# Minibinder variants against peptide deformylase

The target is peptide deformylase from Ignavibacteriota.

Target sequence: MAIIPITVYGDSILRKKTEKVKSVNDELIQNIQDMFQTMRYANGIGLAANQVGIDKSLFVIDLQEVEGYETFKPIVMINPEIVLESDEIVTIEEGCLSLPNLRADVDRAAAIKVRYLNTDEQEEELEADELFARVILHEYDHLIGKMIPDRVNEKIKKKLQKELKDISDRKVEVDYPITEKQSSK

Starting binder sequence: QELPLFLNFGGSSEGFHLMNVLAAKRQFLERVRAHGGDPEVTREAYREMLERLARAERIFQAKLRAKAEQ

Computed backbone of the complex, before any changes:
């Protein structure tokens, strides 16, 4: 099992739609294990595959250390689809492993229904609300090339530009490995 | 009403710990409010909050140890 460097704002893989998973093979299972280890090392509660340089449509969530979620089973969602979103919107301050030290208030649906594959390639569907819904929506955005700056109004987005540039230039202090800055073409 | 939600999707052990501390305090306040400040409920909710804070502290210390070791 390995700690994989986390991709950050400015890395091209974070801005493209991920590839669908065609089959759950031994390599994907190893990638999933490495993703959980990387997420836990970085004190994350969710991690998308493209945040560790894997161009696949999946994410992992582990809420076991979050107060109130002690019995939560870690979950993998492969090829997730948000099939329903509530009309009710909630505002929560979010951070992201791919945006070190950046935080912003983000509006998202309060509840969702999601469809996905598990690691046995079985289709599952569930309804989520509260923290679980919020984490799913956050991680799903990564799979479609969206990040926190895409979910805030223009005033907030403008205020974030210096932090985003500093992240892209690796002018940040972090306690987990991040990728080296990509060379311009 | 509710305390503002604070989500730490990662970064630091200190941020994760703060998230858990705030959640424990939120649960205390919500329980007390739901029962009109009843003295016996308040006393029990406070005891539960202290237990949750102790658990949060154990998680925090484990994260600090994991970061420090190989």
């Amino acid at each position: 099992m390995a700690i994989i460097p986390i991709t950050v704002y400015g890395d091209s893989i974070l801005r493209k739609k991920t590839e669908k998973v065609k089959s759950v093979n031994d390599e994907l299972i190893q990638n999933i294990q490495d993703m959980f280890q990387t997420m836990r090392y970085a004190n994350g509660i969710g991690l998308a595959a493209n945040q560790v340089g894997i161009d696949k449509s999946l994410f992992v969530i582990d809420l076991q250390e979050v107060e109130g979620y002690e019995t939560f089973k870690p979950i993998v969602m492969i090829n997730p689809e948000i099939v329903l979103e509530s009309d009710e919107i909630v505002t929560i301050e979010e951070g992201c492993l791919s945006l070190p030290n950046l935080r912003a208030d983000v509006d998202r649906a309060a509840a969702i229904k999601v469809r996905y594959l598990n690691t046995d390639e079985q289709e599952e569907e569930l309804e989520a609300d509260e923290l679980f819904a919020r984490v799913i929506l956050h991680e799903y955005d990564h799979l479609i090339g969206k990040m926190i700056p895409d979910r805030v109004n223009e005033k907030i987005k403008k205020k974030l530009q210096k932090e985003l540039k500093d992240i892209s230039d690796r002018k940040v202090e972090v306690d987990y490995p991040i990728t080296e800055k990509q060379s311009s073409k | 009403q509710e305390l503002p939600l604070f989500l730490n999707f990662g970064g630091s052990s200190e941020g994760f710990h703060l998230m858990n501390v705030l959640a424990a305090k939120r649960q205390f306040l919500e329980r007390v409010r739901a029962h009109g400040g009843d003295p016996e409920v308040t006393r029990e909710a406070y005891r539960e909050m202290l237990e949750r804070l102790a658990r949060a502290e154990r998680i925090f210390q484990a994260k600090l140890r994991a970061k420090a070791e190989q």

Nothing here is measured in the lab: all structures and effects on binding are computed predictions.

## The binder's strand, loop and first helix

Step 1 makes the binder mutations Phe6→Tyr, Phe16→Ser and Arg55→Glu. The predicted outcome against the template (the best design so far, here the starting one) is a loss. In the template, strand residue Phe6 rests on target Glu93 and Arg103, Phe16 in the first helix covers target Asn43, Ile45 and Glu65, and Arg55 in the second helix pairs with target Glu70. The variant cannot be placed reliably. Losing an aromatic ring and facing an acid with another acid are both plausible costs, and the template stays.

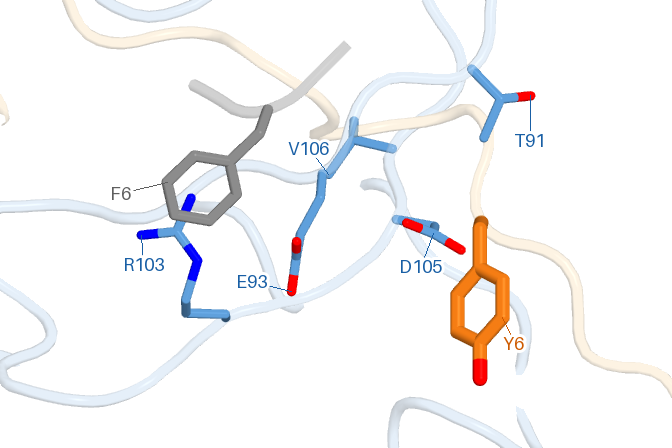
Phe6→Tyr laid onto the template's pose near target Glu93 and Arg103, with the old side chain gray, the new one orange and target residues blue. Throughout, dashed lines are the polar contacts of just the one model drawn; the text counts only contacts that most of the models share.

In step 2, the binder bearing Leu18→Glu is predicted to perform like the template. Leu18, in the first helix, has no lasting contact with the target, whereas glutamate forms a salt bridge with target Arg103. Binder Leu7 loses its backbone hydrogen bond to that same arginine, which may offset the new bridge. The mutation is not kept at this step.

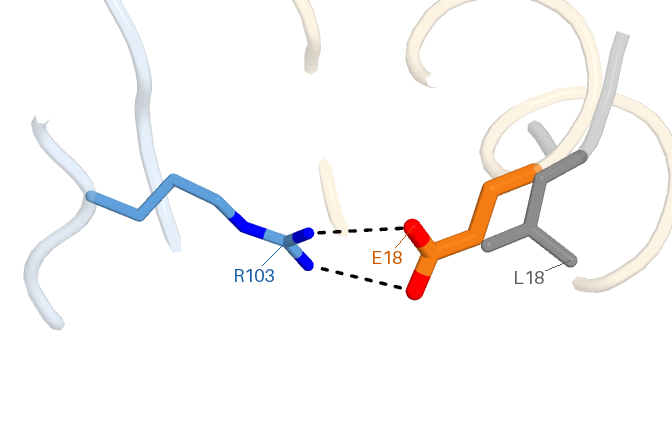
Leu18→Glu beside target Arg103.

Step 3 applies Ser13→Pro, which yields a tighter binder in the prediction. A hydrogen bond to target Asn43 gives way to packing against that residue, and binder Phe16 gains contact with target Val66. Proline often suits the beginning of a helix, so it may steady the first helix against the target. This variant becomes the template.

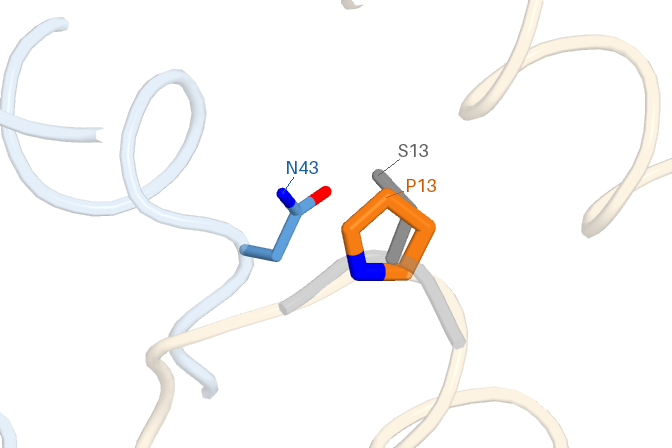
Ser13→Pro beside target Asn43.

Introduce Phe6→Tyr alone, in step 4, and there is no shift in predicted binding. Either ring lies against target Glu93 and Arg103, and the hydroxyl appears to add nothing. This suggests that the loss in step 1 comes from the mutations at binder positions 16 or 55. Phe6 stays.

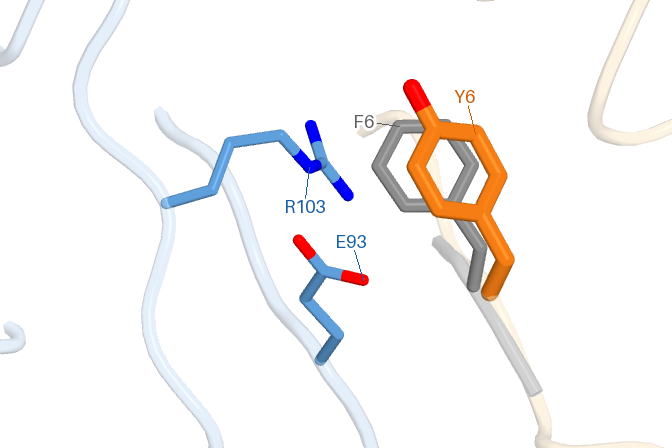
Phe6→Tyr with target Glu93 and Arg103.

For Gly11→Tyr in step 5, the computed outcome relative to the template is a loss. This loop position retains its backbone hydrogen bond with target Ala42, while the tyrosine adds hydrogen bonds to the backbone of target Cys96 and Leu102 and leans on target Pro100 and Asn101. The contacts do not explain the result. The loop may need a shape that glycine adopts more easily, and Gly11 stays.

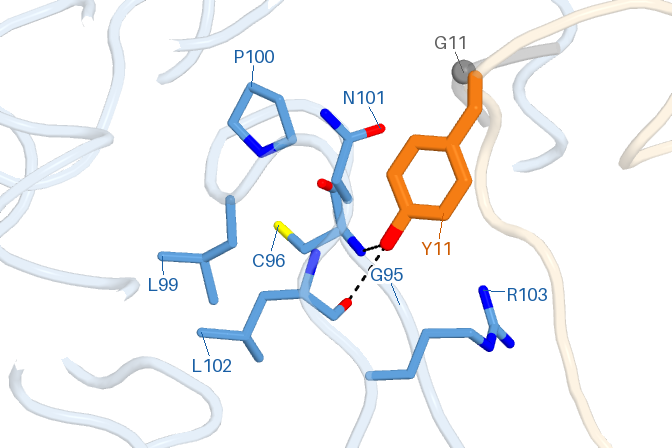
Gly11→Tyr among target Cys96, Pro100, Asn101 and Leu102.

In step 6, the binder bearing Leu18→Glu and Gln27→Arg is predicted to outperform the template. Glu18 again pairs with target Arg103. Farther along the first helix, Gln27 only grazes target Glu67 and Gly68, whereas arginine makes a salt bridge with Glu67. Binder Met19 also settles against target Ile45. Since Leu18→Glu alone is neutral on the earlier template, the gain probably depends on Arg27 or on the combination. Both mutations are carried forward.

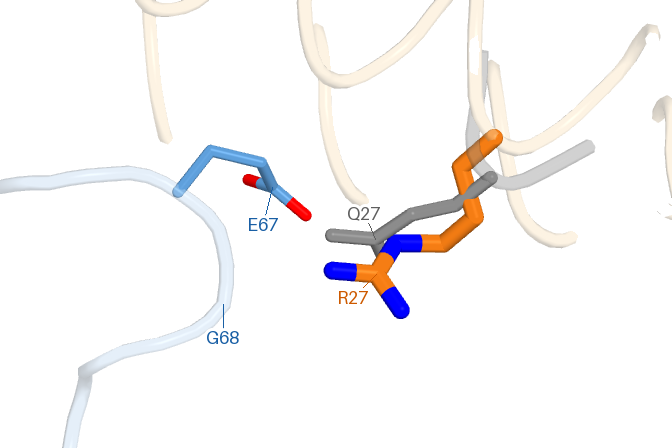
Gln27→Arg near target Glu67 and Gly68.

## The two helices and the target's acidic loop

Step 7 applies Asn20→Arg, Lys67→His and Gln70→Tyr, which together yield a far looser binder as modelled. In the template, Asn20 hydrogen-bonds to the backbone of target Glu65 and Glu67, Lys67 pairs with target Asp175, and the terminal Gln70 hydrogen-bonds to target Tyr41. No dependable structure of the complex emerges for the variant. Arginine may be too long for the asparagine's place, and a mostly neutral histidine is a poor partner for aspartate, but neither effect is isolated. The template stays.

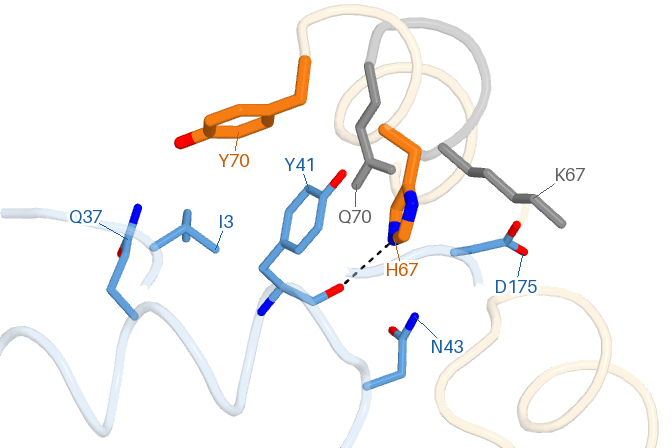
Gln70→Tyr and Lys67→His near target Tyr41 and Asp175.

Introduce Ala23→Leu, Arg52→Lys and Lys63→Arg, in step 8, and predicted binding improves. Ala23 touches only target Glu67, while leucine also reaches target Leu131. The two swaps in the second helix conserve charge: Lys52 keeps the salt bridge to target Glu67 but not the one to Glu70, and Arg63 keeps the links to target Asn43 and Glu65. Binder Asn8 gains a hydrogen bond to the backbone of target Asn43. The added hydrophobic contact is a plausible contributor, though the credit belongs to the set. All three mutations enter the template.

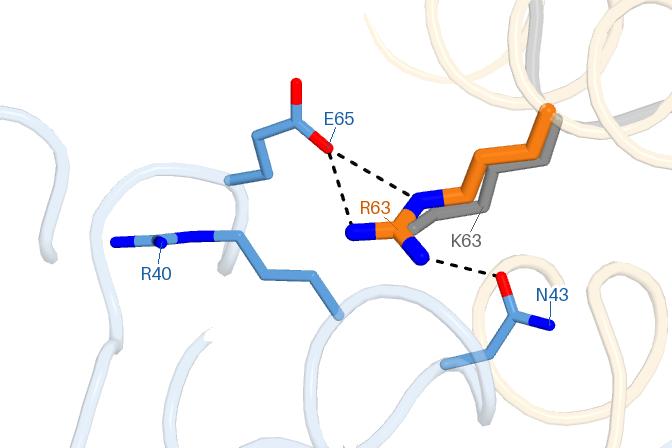
Lys63→Arg with target Arg40, Asn43 and Glu65.

## The paired strands and the neighbouring helix

For Leu7→Phe, Phe16→Ser and Ile59→Arg in step 9, the predicted outcome is a large loss. The template's Leu7 nestles among target Ile92, Leu131 and Arg134, and its backbone bonds to target Glu93 and Gly95. Binder Phe16 covers target Ile45 and, like binder Ile59, touches target Glu65. The variant's placement is uncertain, so crowding at position 7 and a gap at position 16 are only possible explanations. None of the mutations is kept.

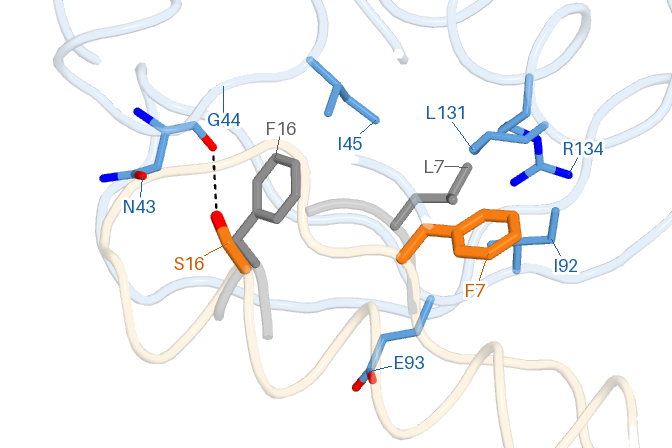
Leu7→Phe and Phe16→Ser near target Ile45, Ile92, Leu131 and Arg134.

In step 10, the binder bearing Leu5→Phe, Asn8→Gly and Pro13→Gln is predicted to fall far short of the template. Phe5 still meets target Ile92 but lacks the leucine's backbone hydrogen bond with target Glu93. Gly8 gives up the bond to target Asn43, and Gln13 merely brushes that residue. Weaker strand pairing and a more flexible approach to the first helix could both contribute. The template is unchanged.

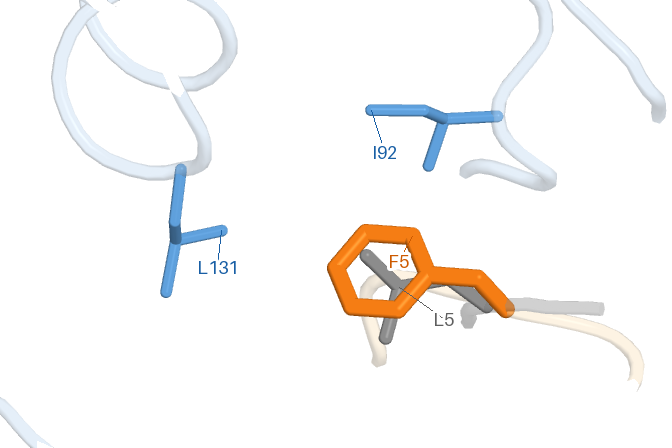
Leu5→Phe beside target Ile92 and Leu131.

Step 11 applies Glu18→Asp, which is expected to yield a looser binder. The shorter side chain loses the salt bridge with target Arg103, and binder Asn8 and Met19 lose their contacts with target Asn43 and Ile45, respectively. The missing bridge is unlikely to be the whole reason, because leucine also lacks it and matches glutamate in step 2. Aspartate is a poorer helix former than either, which may unsettle the first helix. Glu18 stays.

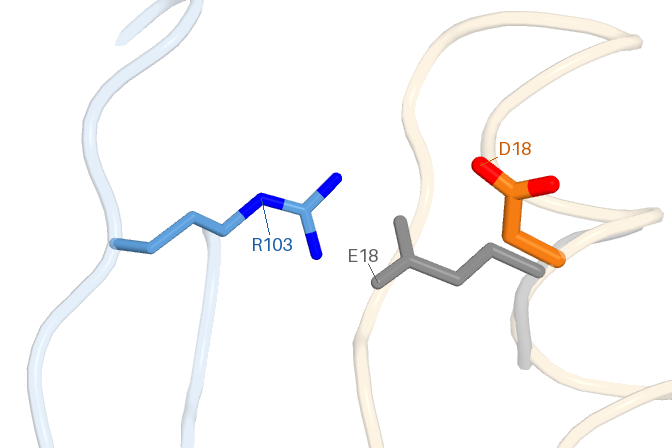
Glu18→Asp beside target Arg103.

Introduce Phe6→Arg, Phe16→Tyr and Leu23→Gln, in step 12, and modelled binding declines steeply. With no trustworthy arrangement for the variant, only the old contacts offer clues. Arg6 would put a positive charge where a ring lies on target Arg103, Tyr16 would bring a hydroxyl toward target Ile45, and Gln23 would offer a polar group to target Leu131. Any of these could hurt, and all are dropped.

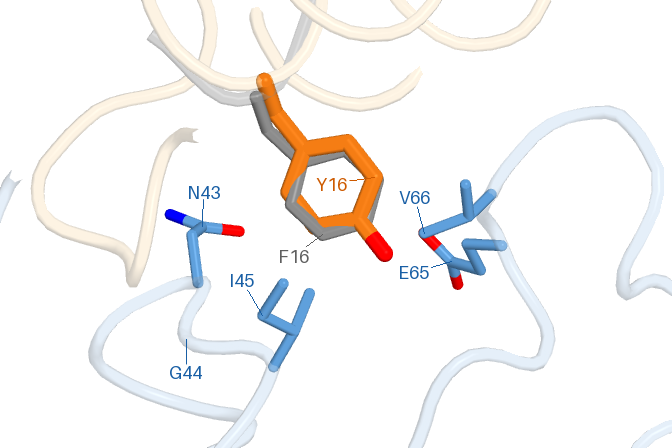
Phe16→Tyr near target Asn43, Ile45, Glu65 and Val66.

For Phe6→Trp, Leu7→Lys and Leu23→Arg in step 13, the computed outcome against the template is a loss. Trp6 touches target Arg103 but no longer Glu93. Lys7 has neither the leucine's packing nor its backbone bonds, and sits near the like charge of target Arg103. Binder Leu5 also loses its backbone bond. Arg23 trades contact with target Leu131 for a salt bridge and hydrogen bond to target Glu67, which apparently cannot make up for the unpaired strand. The template stays.

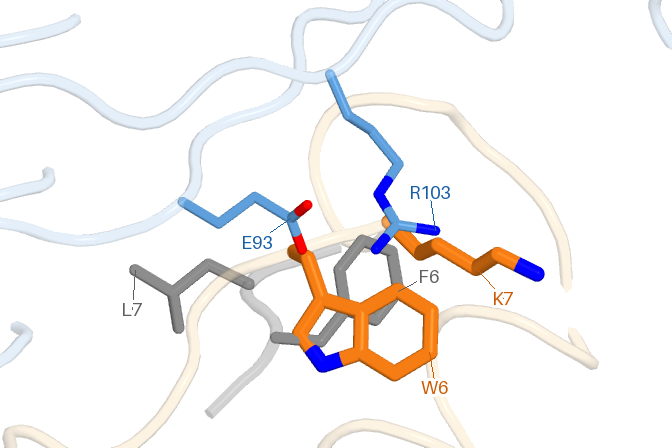
Leu7→Lys and Phe6→Trp near target Glu93 and Arg103, with the old binder laid onto the new pose.

In step 14, the binder bearing Phe6→Asp, Leu7→His and Gly11→Trp is predicted to underperform the template by a wide margin. How it would sit on the target is unresolved. Asp6 removes the ring from target Glu93 and Arg103, His7 is more polar than the leucine beside target Ile92 and Leu131, and Trp11 adds bulk where tyrosine is already disfavored. These likely costs cannot be separated, and nothing is carried forward.

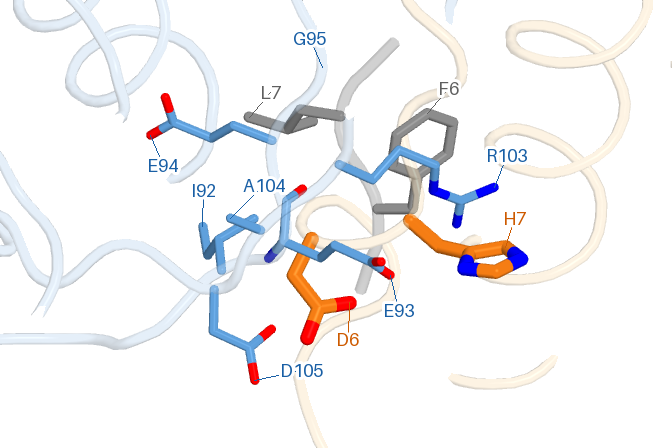
Leu7→His and Phe6→Asp laid onto the template's pose near target Ile92, Glu93, Gly95 and Arg103.

## The ends of the binder and target Glu65 to Glu70

Step 15 applies Leu5→Ser and Asn20→Gln, which yield a much looser binder in the prediction. Ser5 still touches target Ile92, but the backbone bond with target Glu93 disappears, as it does with Phe5. Gln20 preserves the hydrogen bonds to the backbone of target Glu65 and Glu67 and adds contact with target Val66. Meanwhile, binder Glu14 comes close to the like charge of target Asp175, and binder Asn8 releases target Asn43. A frayed strand, a shifted helix or both could be responsible. Neither mutation is kept.

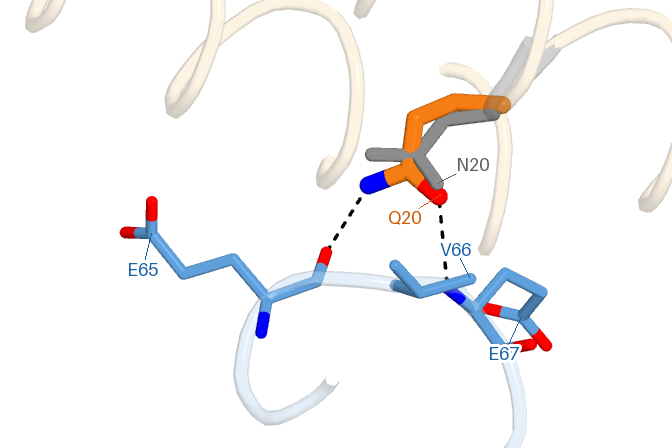
Asn20→Gln with target Glu65, Val66 and Glu67.

Introduce Phe6→Tyr, Arg55→Asp and Gln70→Phe, in step 16, and predicted binding declines. Tyr6 keeps the ring's contacts, as in step 4, which points toward the other mutations. Asp55 loses the salt bridge to target Glu70, and binder Lys52 switches to that residue from target Glu67. Phe70 lies against target Tyr41 without the glutamine's hydrogen bond. The lost polar interactions probably matter, and the template stays.

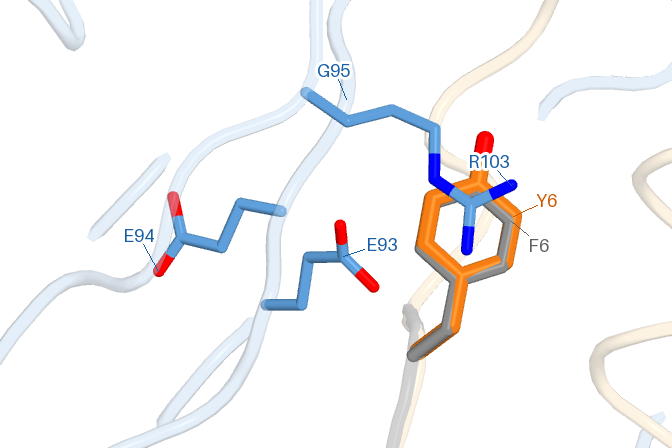
Phe6→Tyr near target Glu93, Glu94, Gly95 and Arg103.

For Asn20→Gln and Arg63→Lys in step 17, the modelled outcome compared with the template is a loss. Lys63 retains the links to target Asn43 and Glu65, and Gln20 retains its bonds to the target backbone while touching target Val66, so the direct contacts do not account for it. As in step 15, binder Glu14 approaches target Asp175 and binder Asn8 loses its hydrogen bond. The repetition suggests that the longer glutamine displaces the binder, although it is not tested alone. Both mutations are dropped.

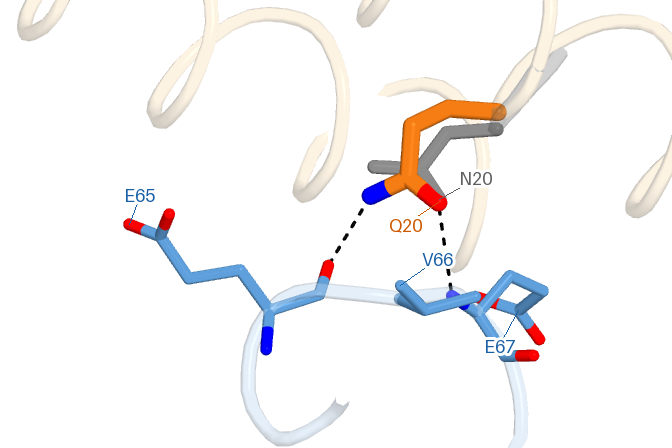
Asn20→Gln alongside target loop residues Glu65, Val66 and Glu67.

In step 18, the binder bearing Ile59→Glu is predicted to underperform the template. Ile59, in the second helix, rests against target Glu65, whereas glutamate hardly reaches it, and binder Glu14 again moves near target Asp175. Replacing a nonpolar contact with a negative charge beside an acidic loop is the likely cost. Ile59 stays.

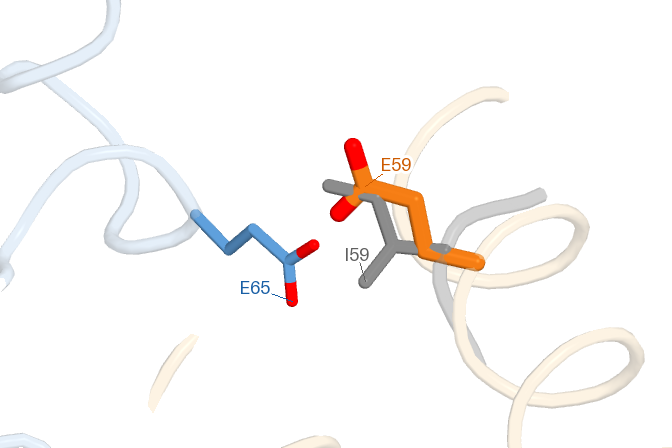
Ile59→Glu beside target Glu65.

## The whole interface

The best design overall is the template from step 8, which is predicted to bind far better than the start. It carries Ser13→Pro, Leu18→Glu, Ala23→Leu, Gln27→Arg, Arg52→Lys and Lys63→Arg, and its interface is modelled with confidence.

Final binder sequence: QELPLFLNFGGSPEGFHEMNVLLAKRRFLERVRAHGGDPEVTREAYREMLEKLARAERIFQARLRAKAEQ

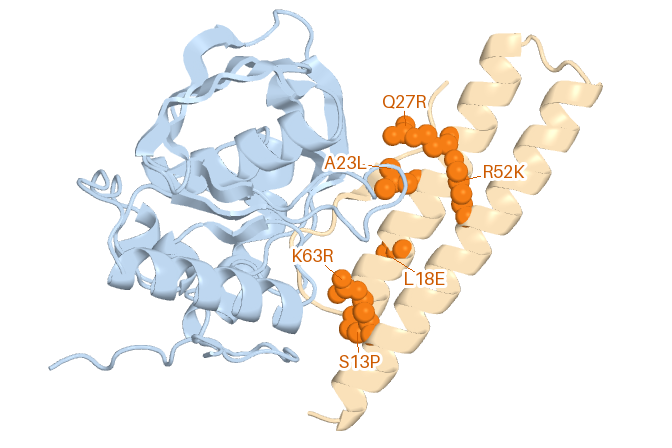
The final complex, with the target pale blue, the binder pale orange and the side chains that differ from the start as orange spheres.

The predictions favor a binder strand that pairs with the backbone of target Glu93 and Gly95. It carries leucines at positions 5 and 7 against target Ile92, and phenylalanine or tyrosine at 6 against target Arg103. In the following loop, binder Phe9, which is never varied, sits among target Ile45, Val135 and His138. Binder Asn8 and Gly11 bond to the backbone of target Asn43 and Ala42, respectively.

In the first helix, they favor proline at 13, glutamate over aspartate at 18, and a short amide, Asn20, against the backbone of the acidic loop. Nonpolar binder residues cover the target nearby, with Phe16 and Met19 on target Ile45 and Leu23 on target Leu131. Binder Arg27 arrives with a predicted gain, though its salt bridge is not a steady part of the final interface.

In the second helix, they favor positive side chains: binder Lys52, Arg55, Arg63 and Lys67 meet target Glu67, Glu70, Glu65 and Asp175, respectively. Binder Ile59 supplies nonpolar packing, and Gln70, just past the helix, hydrogen-bonds to target Tyr41.

Single mutations argue against tyrosine at binder position 11, aspartate at 18 and glutamate at 59. Combined mutations argue, less directly, against acids at 55, longer side chains at 20, and replacing Leu5, Leu7 or Phe16. Extra contacts alone do not ensure better predicted binding, and every variant seen to lose part of the strand pairing fares worse.